# Fitting a minibinder to a response regulator

The surface we are looking at belongs to a response regulator from Brevundimonas sp. The binder covered a patch of leucines and valines on neighbouring helices and loops, with charged side chains around its rim. Every structure and outcome here came from computation, and none was measured.

The target: MTTPNPPDVNPVLDGKVVLLIEDDAVMLRALGHAFQQAGCRVVGARDGDEGLNRFAERSPDLVVTDILMPNREGVETILAIKARAPEVKILAISGGGRLGAEEVLSLAGRLGADAVLPKPFRSAQIIAVACRLLQPGGQTAEG

The starting binder, with three helices: MSSRLRERVARGLRRLAALLSRLVRRRGGRVSRSVRRFIPSVRRSMLRLAAEDPEFAVEILERL

Backbone model:
């Protein structure tokens, strides 16, 4: 019954609570799986309103939010979280290949996101960014 | 809300509007539908924050 740590578990992320806000159900499931494999507890939300409700129920260590969602845009979510819990780390993502998405991500960083990551990305990339944000003395990526 | 705070909010909102306009002009107006919707949504979100918590809104706006 002795098993070494699973190869995907990340010591920095193990036990961390991650709120994922993503309207694409397939993407939300894939992100949830990646963070769970890294050792996180994952809470999912399909839009910003659900995301803020989940946030109010349990303050996460990290929020990952798509900033171009149709119902409540991710910037409103970022602003609401910063107002209540400025210590919570925020990683903003957006759909790659959309004209203007890079500028939107940059603005999200200036409005409070601690890191930004354009889609598409591999699971290893978002896990690496999350690890950087949550390690002691975590760094803020330029948006 | 005090007159001074109101003035800081207004100045910050004008600065934000200028930033948002530059975002679109930088690409010659060619932005995706999602990005085009984003601009008025950001403006609305900051206006709501300014009404609900003007001191915090100013903290955000003056960082821009």
């Amino acid at each position: 019954m002795t098993t070494p740590n699973p190869p995907d578990v990340n010591p920095v992320l193990d036990g961390k609570v991650v709120l994922l806000i993503e309207d694409d159900a397939v993407m939300l499931r894939a992100l949830g799986h990646a963070f769970q494999q890294a050792g996180c507890r994952v809470v999912g939300a399909r839009d910003g309103d659900e995301g803020l409700n989940r946030f109010a129920e349990r303050s996460p260590d990290l929020v990952v939010t798509d900033i171009l969602m149709p119902n409540r845009e991710g910037v409103e979510t970022i602003l609401a979280i910063k107002a209540r819990a400025p210590e919570v780390k925020i990683l903003a993502i957006s759909g790659g290949g959309r004209l203007g998405a890079e500028e939107v991500l940059s603005l999200a960083g200036r409005l409070g996101a601690d890191a930004v990551l354009p889609k598409p990305f591999r699971s290893a990339q978002i896990i690496a960014v999350a690890c950087r944000l949550l390690q002691p003395g975590g760094q803020t990526a330029e948006g | 809300m005090s007159s001074r705070l109101r003035e800081r909010v207004a100045r910050g909102l004008r600065r934000l509007a200028a930033l948002l306009s530059r975002l679109v002009r930088r690409r010659g107006g060619r932005v995706s539908r999602s990005v085009r919707r984003f601009i008025p949504s950001v403006r609305r979100s900051m206006l709501r924050l300014a009404a609900e918590d003007p001191e915090f809104a100013v903290e955000i706006l003056e960082r821009l």

The binder ends at position 64, so every higher residue number belongs to the target. Each trial mutated the best design so far, which we will call the baseline.

## The start of helix 2

In the first trial, p.Val35Trp, the modelled interface deteriorated. The binder's Val35 had rested against the target's Gly100 and Val104, and with tryptophan the binder could not be placed reliably. The large ring probably lacked room so close to the target's backbone.

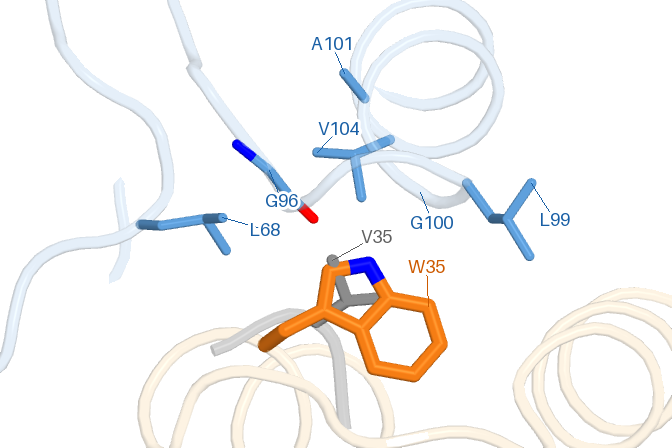
Here is p.Val35Trp, with the old side chain gray, the new one orange, and target residues including Gly100 and Val104 blue. Each close-up shows one of several predicted models, with close polar atoms joined by dashes; a bond that most other predictions lack is treated as absent in the text.

With p.Ser34Glu + p.Val42Thr + p.Arg63Asn, the modelled interface improved. Glu34 stayed against the target's Leu68 and replaced serine's hydrogen bond to Arg98 with packing and a salt bridge. Thr42 only grazed Val75, where valine had packed, and Asn63 gave up arginine's faint contacts around Arg110. The new charge pair is a plausible cause, though it was not tested alone. All three mutations entered the baseline.

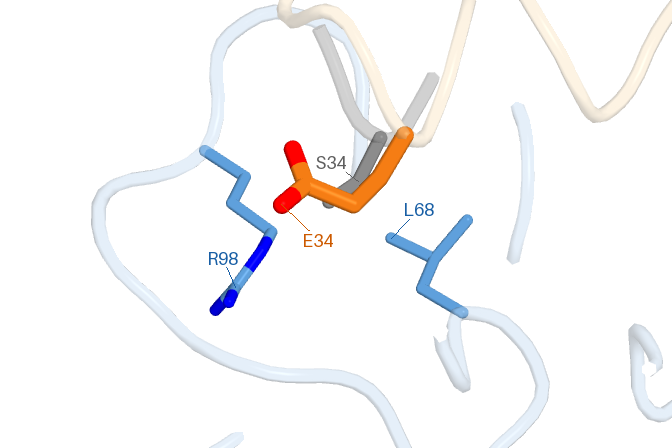
The mutation p.Ser34Glu beside the target's Leu68 and Arg98.

## Helix 1 and the loop after it

The modelled interface deteriorated with p.Val31Tyr. In the binder's loop, valine had brushed the target's Leu99 and Gly100. Tyrosine settled on Gly100, but packing was lost between Leu20 and Leu107 and between Ser45 and Glu76. Accommodating the ring may have disturbed the fit elsewhere.

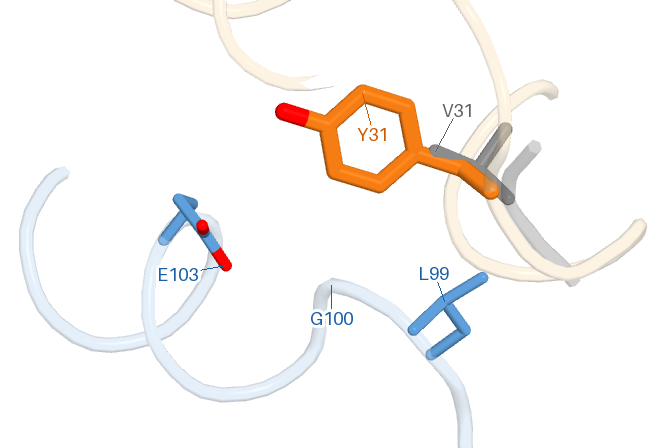
The mutation p.Val31Tyr near the target's Leu99, Gly100 and Glu103.

Next door, p.Arg30Ile left the modelled interface essentially unchanged. Both side chains merely skimmed the target's Leu99, and the baseline kept its arginine.

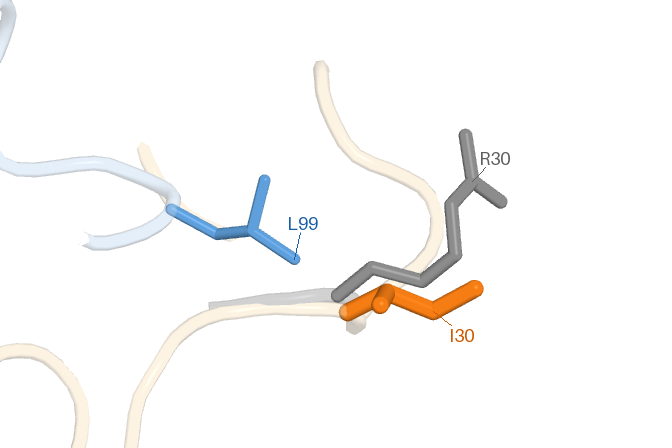
The mutation p.Arg30Ile beside the target's Leu99.

Under p.Leu20Phe + p.Arg27Asn + p.Phe56Arg, the modelled interface held steady. Phe20 lay against the target's Leu107, as leucine had. Asn27 traded the salt bridge to Glu103 for a hydrogen bond and leaned on Leu99 instead of Gly100. On helix 3, Arg56 touched Lys82 and Ala83 more lightly than phenylalanine, while the binder's Arg37 gained contacts with Leu68 and Pro70. Gains and losses may have cancelled, and nothing was kept.

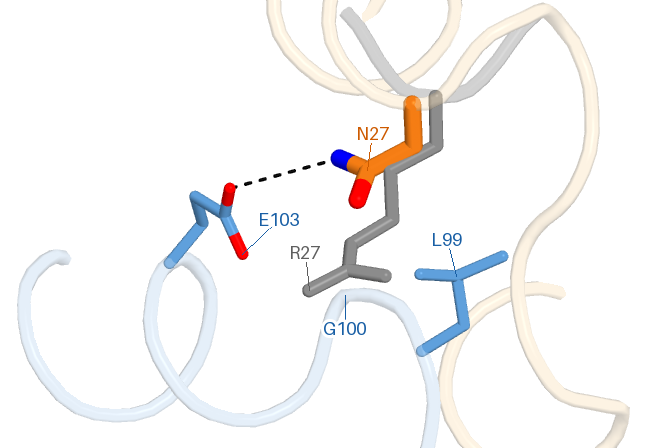
The mutation p.Arg27Asn with the target's Leu99, Gly100 and Glu103.

Then came p.Leu20Ile, and the modelled interface deteriorated. Isoleucine still reached the target's Leu107, and the binder's Leu19 picked up Arg110, but Glu34 slipped off Leu68. Branching close to the backbone may have nudged the helices, although the local contact offers no explanation.

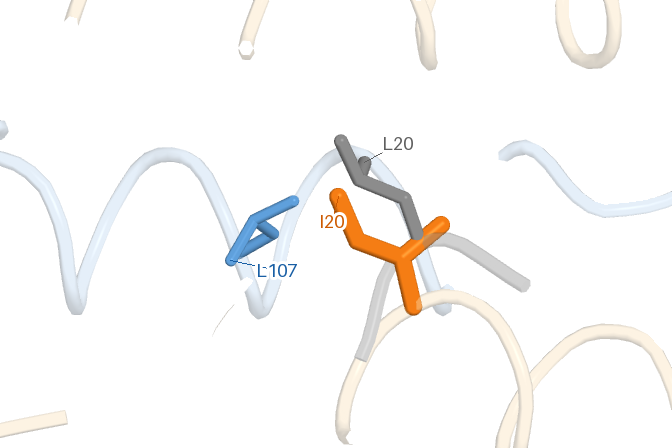
The mutation p.Leu20Ile against the target's Leu107.

One helical turn along, with p.Leu23Ile, the modelled interface improved. Leucine had touched the target's Glu103 and Val104, whereas isoleucine retained only Glu103. These contacts do not explain the gain. Ile23 joined the baseline.

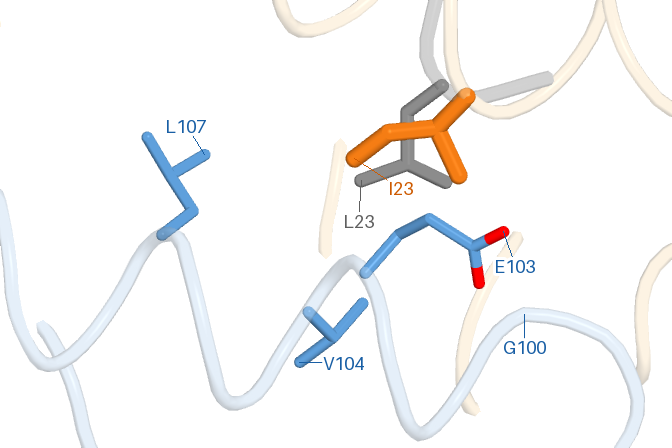
The mutation p.Leu23Ile near the target's Glu103 and Val104.

## The middle of helix 2, and helix 3

The pair p.Phe38Trp + p.Phe56Arg improved the modelled interface. Trp38 kept phenylalanine's hydrophobic partners on the target, Leu68, Val75, Val104 and Leu107, and added Gly74. It also hydrogen-bonded to the backbone of Ile67, which tryptophan's ring NH allows and phenylalanine's ring cannot.

Arg56 left Lys82, stayed on Ala83 and hydrogen-bonded to the backbone of Leu79. Meanwhile, the binder's Ser41 moved its hydrogen bond from Glu73 to the backbone of Gly74. Satisfying these backbone groups probably helped, but neither mutation can take sole credit. Both were carried forward.

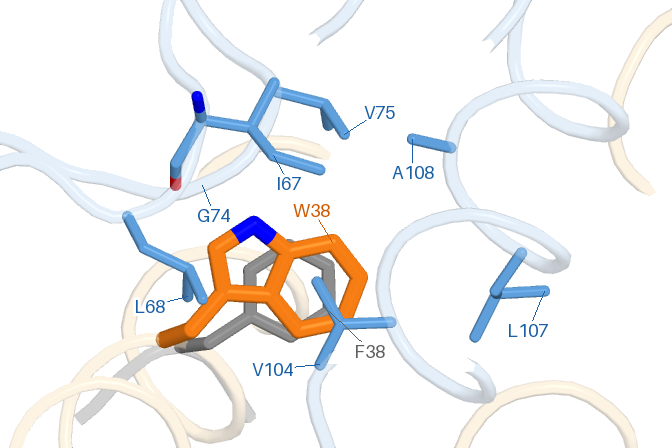
The mutation p.Phe38Trp among the target's Ile67, Leu68, Gly74, Val75, Val104 and Leu107.

## Back along helix 1

With p.Arg27His, the modelled interface deteriorated sharply. Histidine remained against the target's Leu99 and Gly100, but the salt bridge to Glu103 became a hydrogen bond. The binder's Arg26 took over that bridge, and Val31 and Leu49 gained packing. However, Ser32 lost its backbone hydrogen bond with Leu99, and Val35 came away from Leu68 and Gly100. Since asparagine had been tolerated here alongside other mutations, this wider loosening seems a better explanation than lost charge alone.

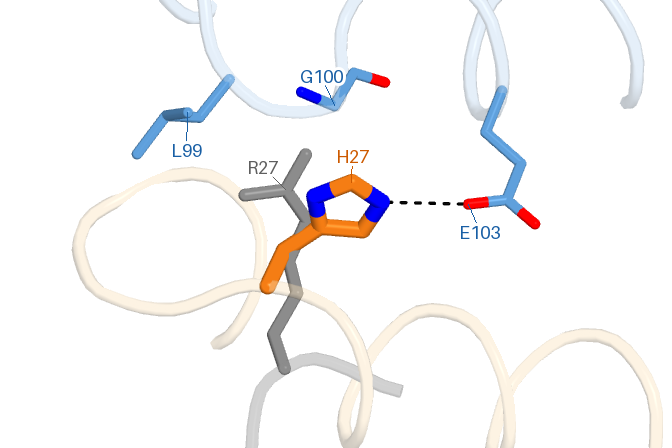
The mutation p.Arg27His by the target's Leu99, Gly100 and Glu103, with the old binder laid onto the new pose.

A steep deterioration of the modelled interface also followed p.Arg11Asp + p.Leu19Ala + p.Arg27His. Position 11 had no lasting target contact before or after, and Ala19 lost leucine's light touch on Leu107 and Arg110. His27 again hydrogen-bonded to Glu103. The binder shifted, and despite some new contacts, Ser32 and Val35 suffered the same losses as before. Histidine could have been enough to cause this, and the baseline stood.

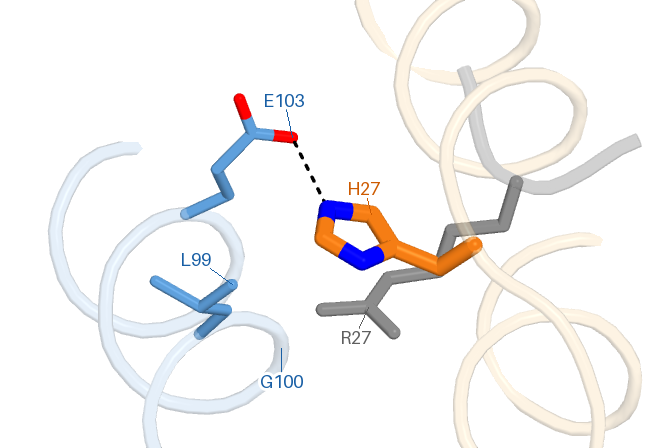
The mutation p.Arg27His near the target's Leu99, Gly100 and Glu103, with the old binder superposed on this trial's pose.

## Across the three helices

The mutation p.Leu49Val made little difference to the modelled interface. On helix 2, valine sat against the target's Leu79, which leucine had hardly reached. The closer contact brought no evident benefit, and Leu49 stayed.

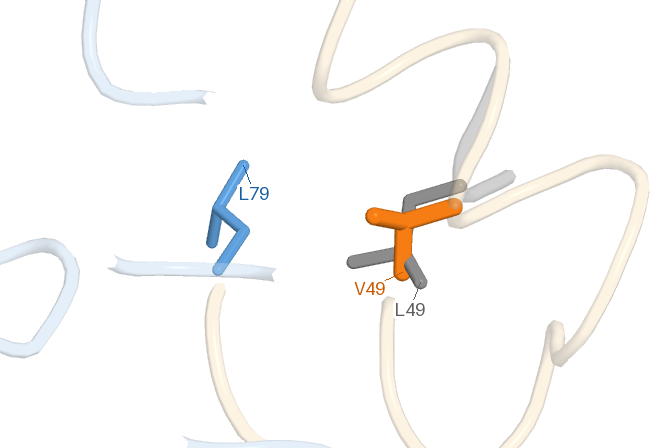
The mutation p.Leu49Val beside the target's Leu79.

After p.Glu62Asp, the modelled interface was much the same. Neither acid on helix 3 engaged the target consistently, which fits the outcome, although the binder's Leu64 lost touch with Arg110. The baseline kept Glu62.

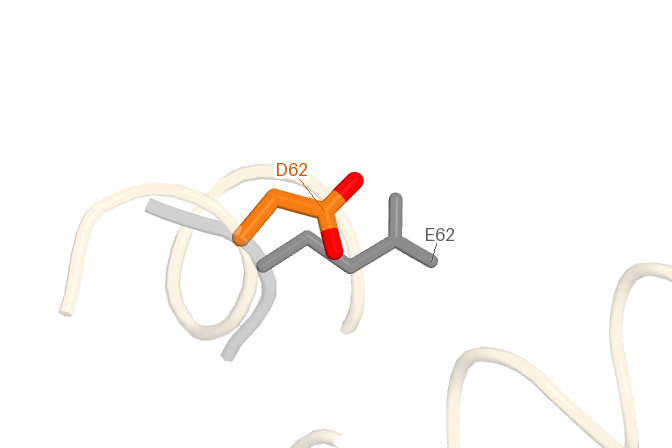
The mutation p.Glu62Asp, with no target residue close enough to draw.

In the trial of p.Arg27His + p.Ile39Leu + p.Ser45Thr, the modelled interface deteriorated severely. Arg27 had paired with the target's Glu103, Ser45 had rested on Glu76, and Ile39 had lacked a regular partner. The variant yielded no trustworthy arrangement, so its contacts cannot be read. Histidine is the leading suspect, given its effect alone.

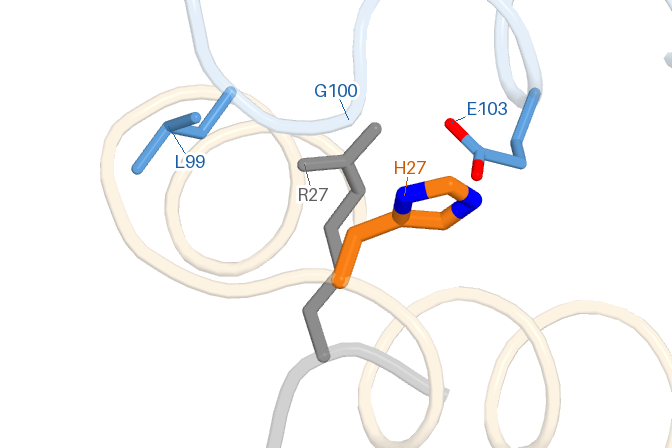
The mutation p.Arg27His by the target's Leu99, Gly100 and Glu103, with the variant laid onto the earlier design's pose.

The modelled interface deteriorated greatly with p.Ser32Met + p.Ile60Trp + p.Leu64Trp. Ser32 had lain against the target's Arg98 and bonded to Leu99, backbone to backbone. Ile60 and Leu64 had covered Leu111, with Leu64 also reaching Arg110. Afterwards, the binder's position was uncertain. Every replacement was larger, suggesting crowding, but we cannot say where.

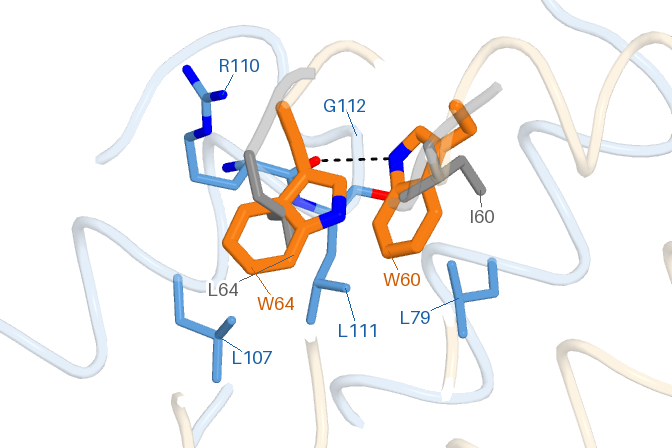
The mutations p.Ile60Trp + p.Leu64Trp near the target's Leu79, Arg110 and Leu111.

For p.Glu34Gln + p.Met46Arg, the result was a large deterioration of the modelled interface. Glu34 had formed a salt bridge with the target's Arg98, and Met46 had nestled against Leu79 and Leu111. No dependable placement emerged for the variant. Removing a paired charge could have hurt, as could putting a new charge among leucines.

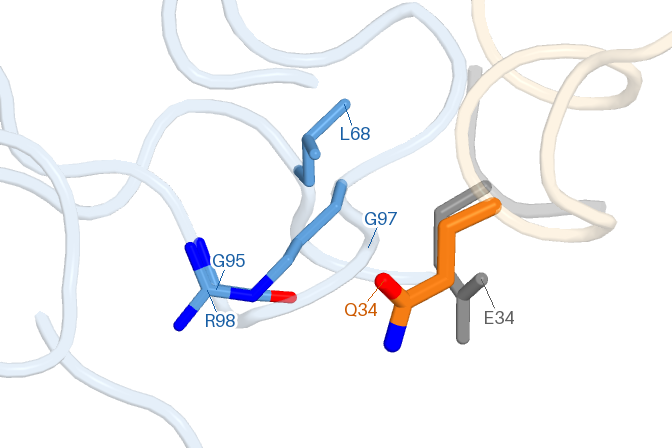
The mutation p.Glu34Gln beside the target's Leu68 and Arg98.

On its own, p.Ile23Tyr made the modelled interface deteriorate sharply. Tyrosine kept the contact with the target's Glu103 and extended to Leu107, while the binder's Ser41 lost its hydrogen bond to Gly74. Perhaps the ring altered how neighbouring helix 2 was seated.

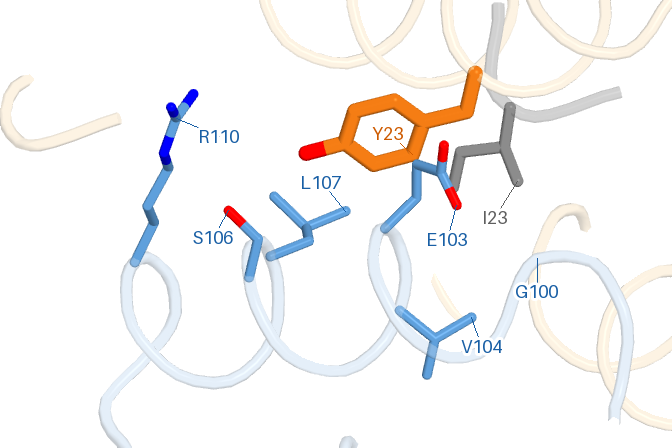
The mutation p.Ile23Tyr near the target's Glu103 and Leu107.

With p.Arg27His + p.Ile39Leu, the modelled interface deteriorated severely. Arg27 had engaged the target's Leu99, Gly100 and Glu103, while Ile39 had no persistent contact. The variant could not be positioned with confidence, even with Ser45 intact. Suspicion again falls on histidine, and the baseline stood.

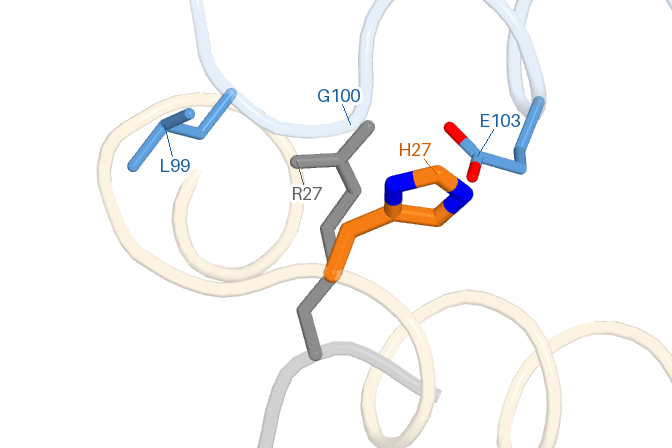
The mutation p.Arg27His with the target's Leu99, Gly100 and Glu103, the variant superposed on the earlier design's pose.

## What this surface asks of a binder

The best design overall: MSSRLRERVARGLRRLAALLSRIVRRRGGRVSREVRRWIPSTRRSMLRLAAEDPERAVEILENL

It carried p.Leu23Ile + p.Ser34Glu + p.Phe38Trp + p.Val42Thr + p.Phe56Arg + p.Arg63Asn. Its modelled interface had improved greatly over the start and was predicted with confidence.

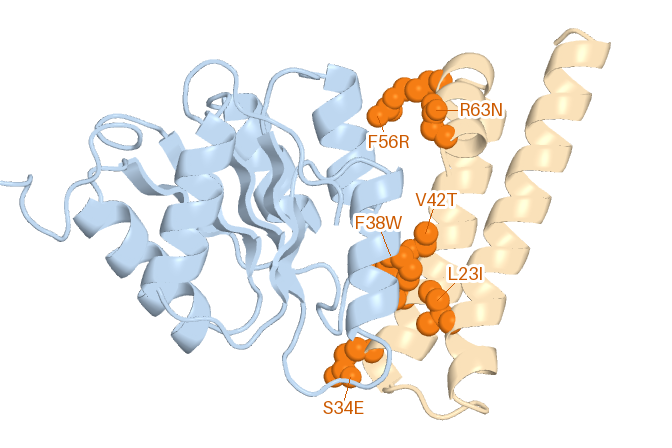
The whole final complex, with the target pale blue, the binder pale orange, and side chains that differ from the start as orange spheres.

The predictions favored a closely fitted hydrophobic centre. On the binder, that meant Trp38 over the target's leucines and valines, a small Val35 beside Gly100, Leu20 on Leu107, Ile23 against Glu103, and Met46, Ile60 and Leu64 around Leu111.

At the rim, they favored complementary charges, with the binder's Arg27, Glu34 and Arg48 facing the target's Glu103, Arg98 and Glu76, respectively. Ser32, Arg37, Trp38, Ser41 and Arg56 supplied hydrogen bonds to the target's backbone. Of the retained mutations, only Ile23 was tested alone.

The predictions argued against histidine at binder position 27, isoleucine at 20, and large aromatic rings at 23, 31 or 35. They also disfavored enlarging 32, 60 and 64 together, or neutralizing 34 while putting a charge at 46. An added local contact often came with losses elsewhere, so each mutation is best judged across the whole modelled interface.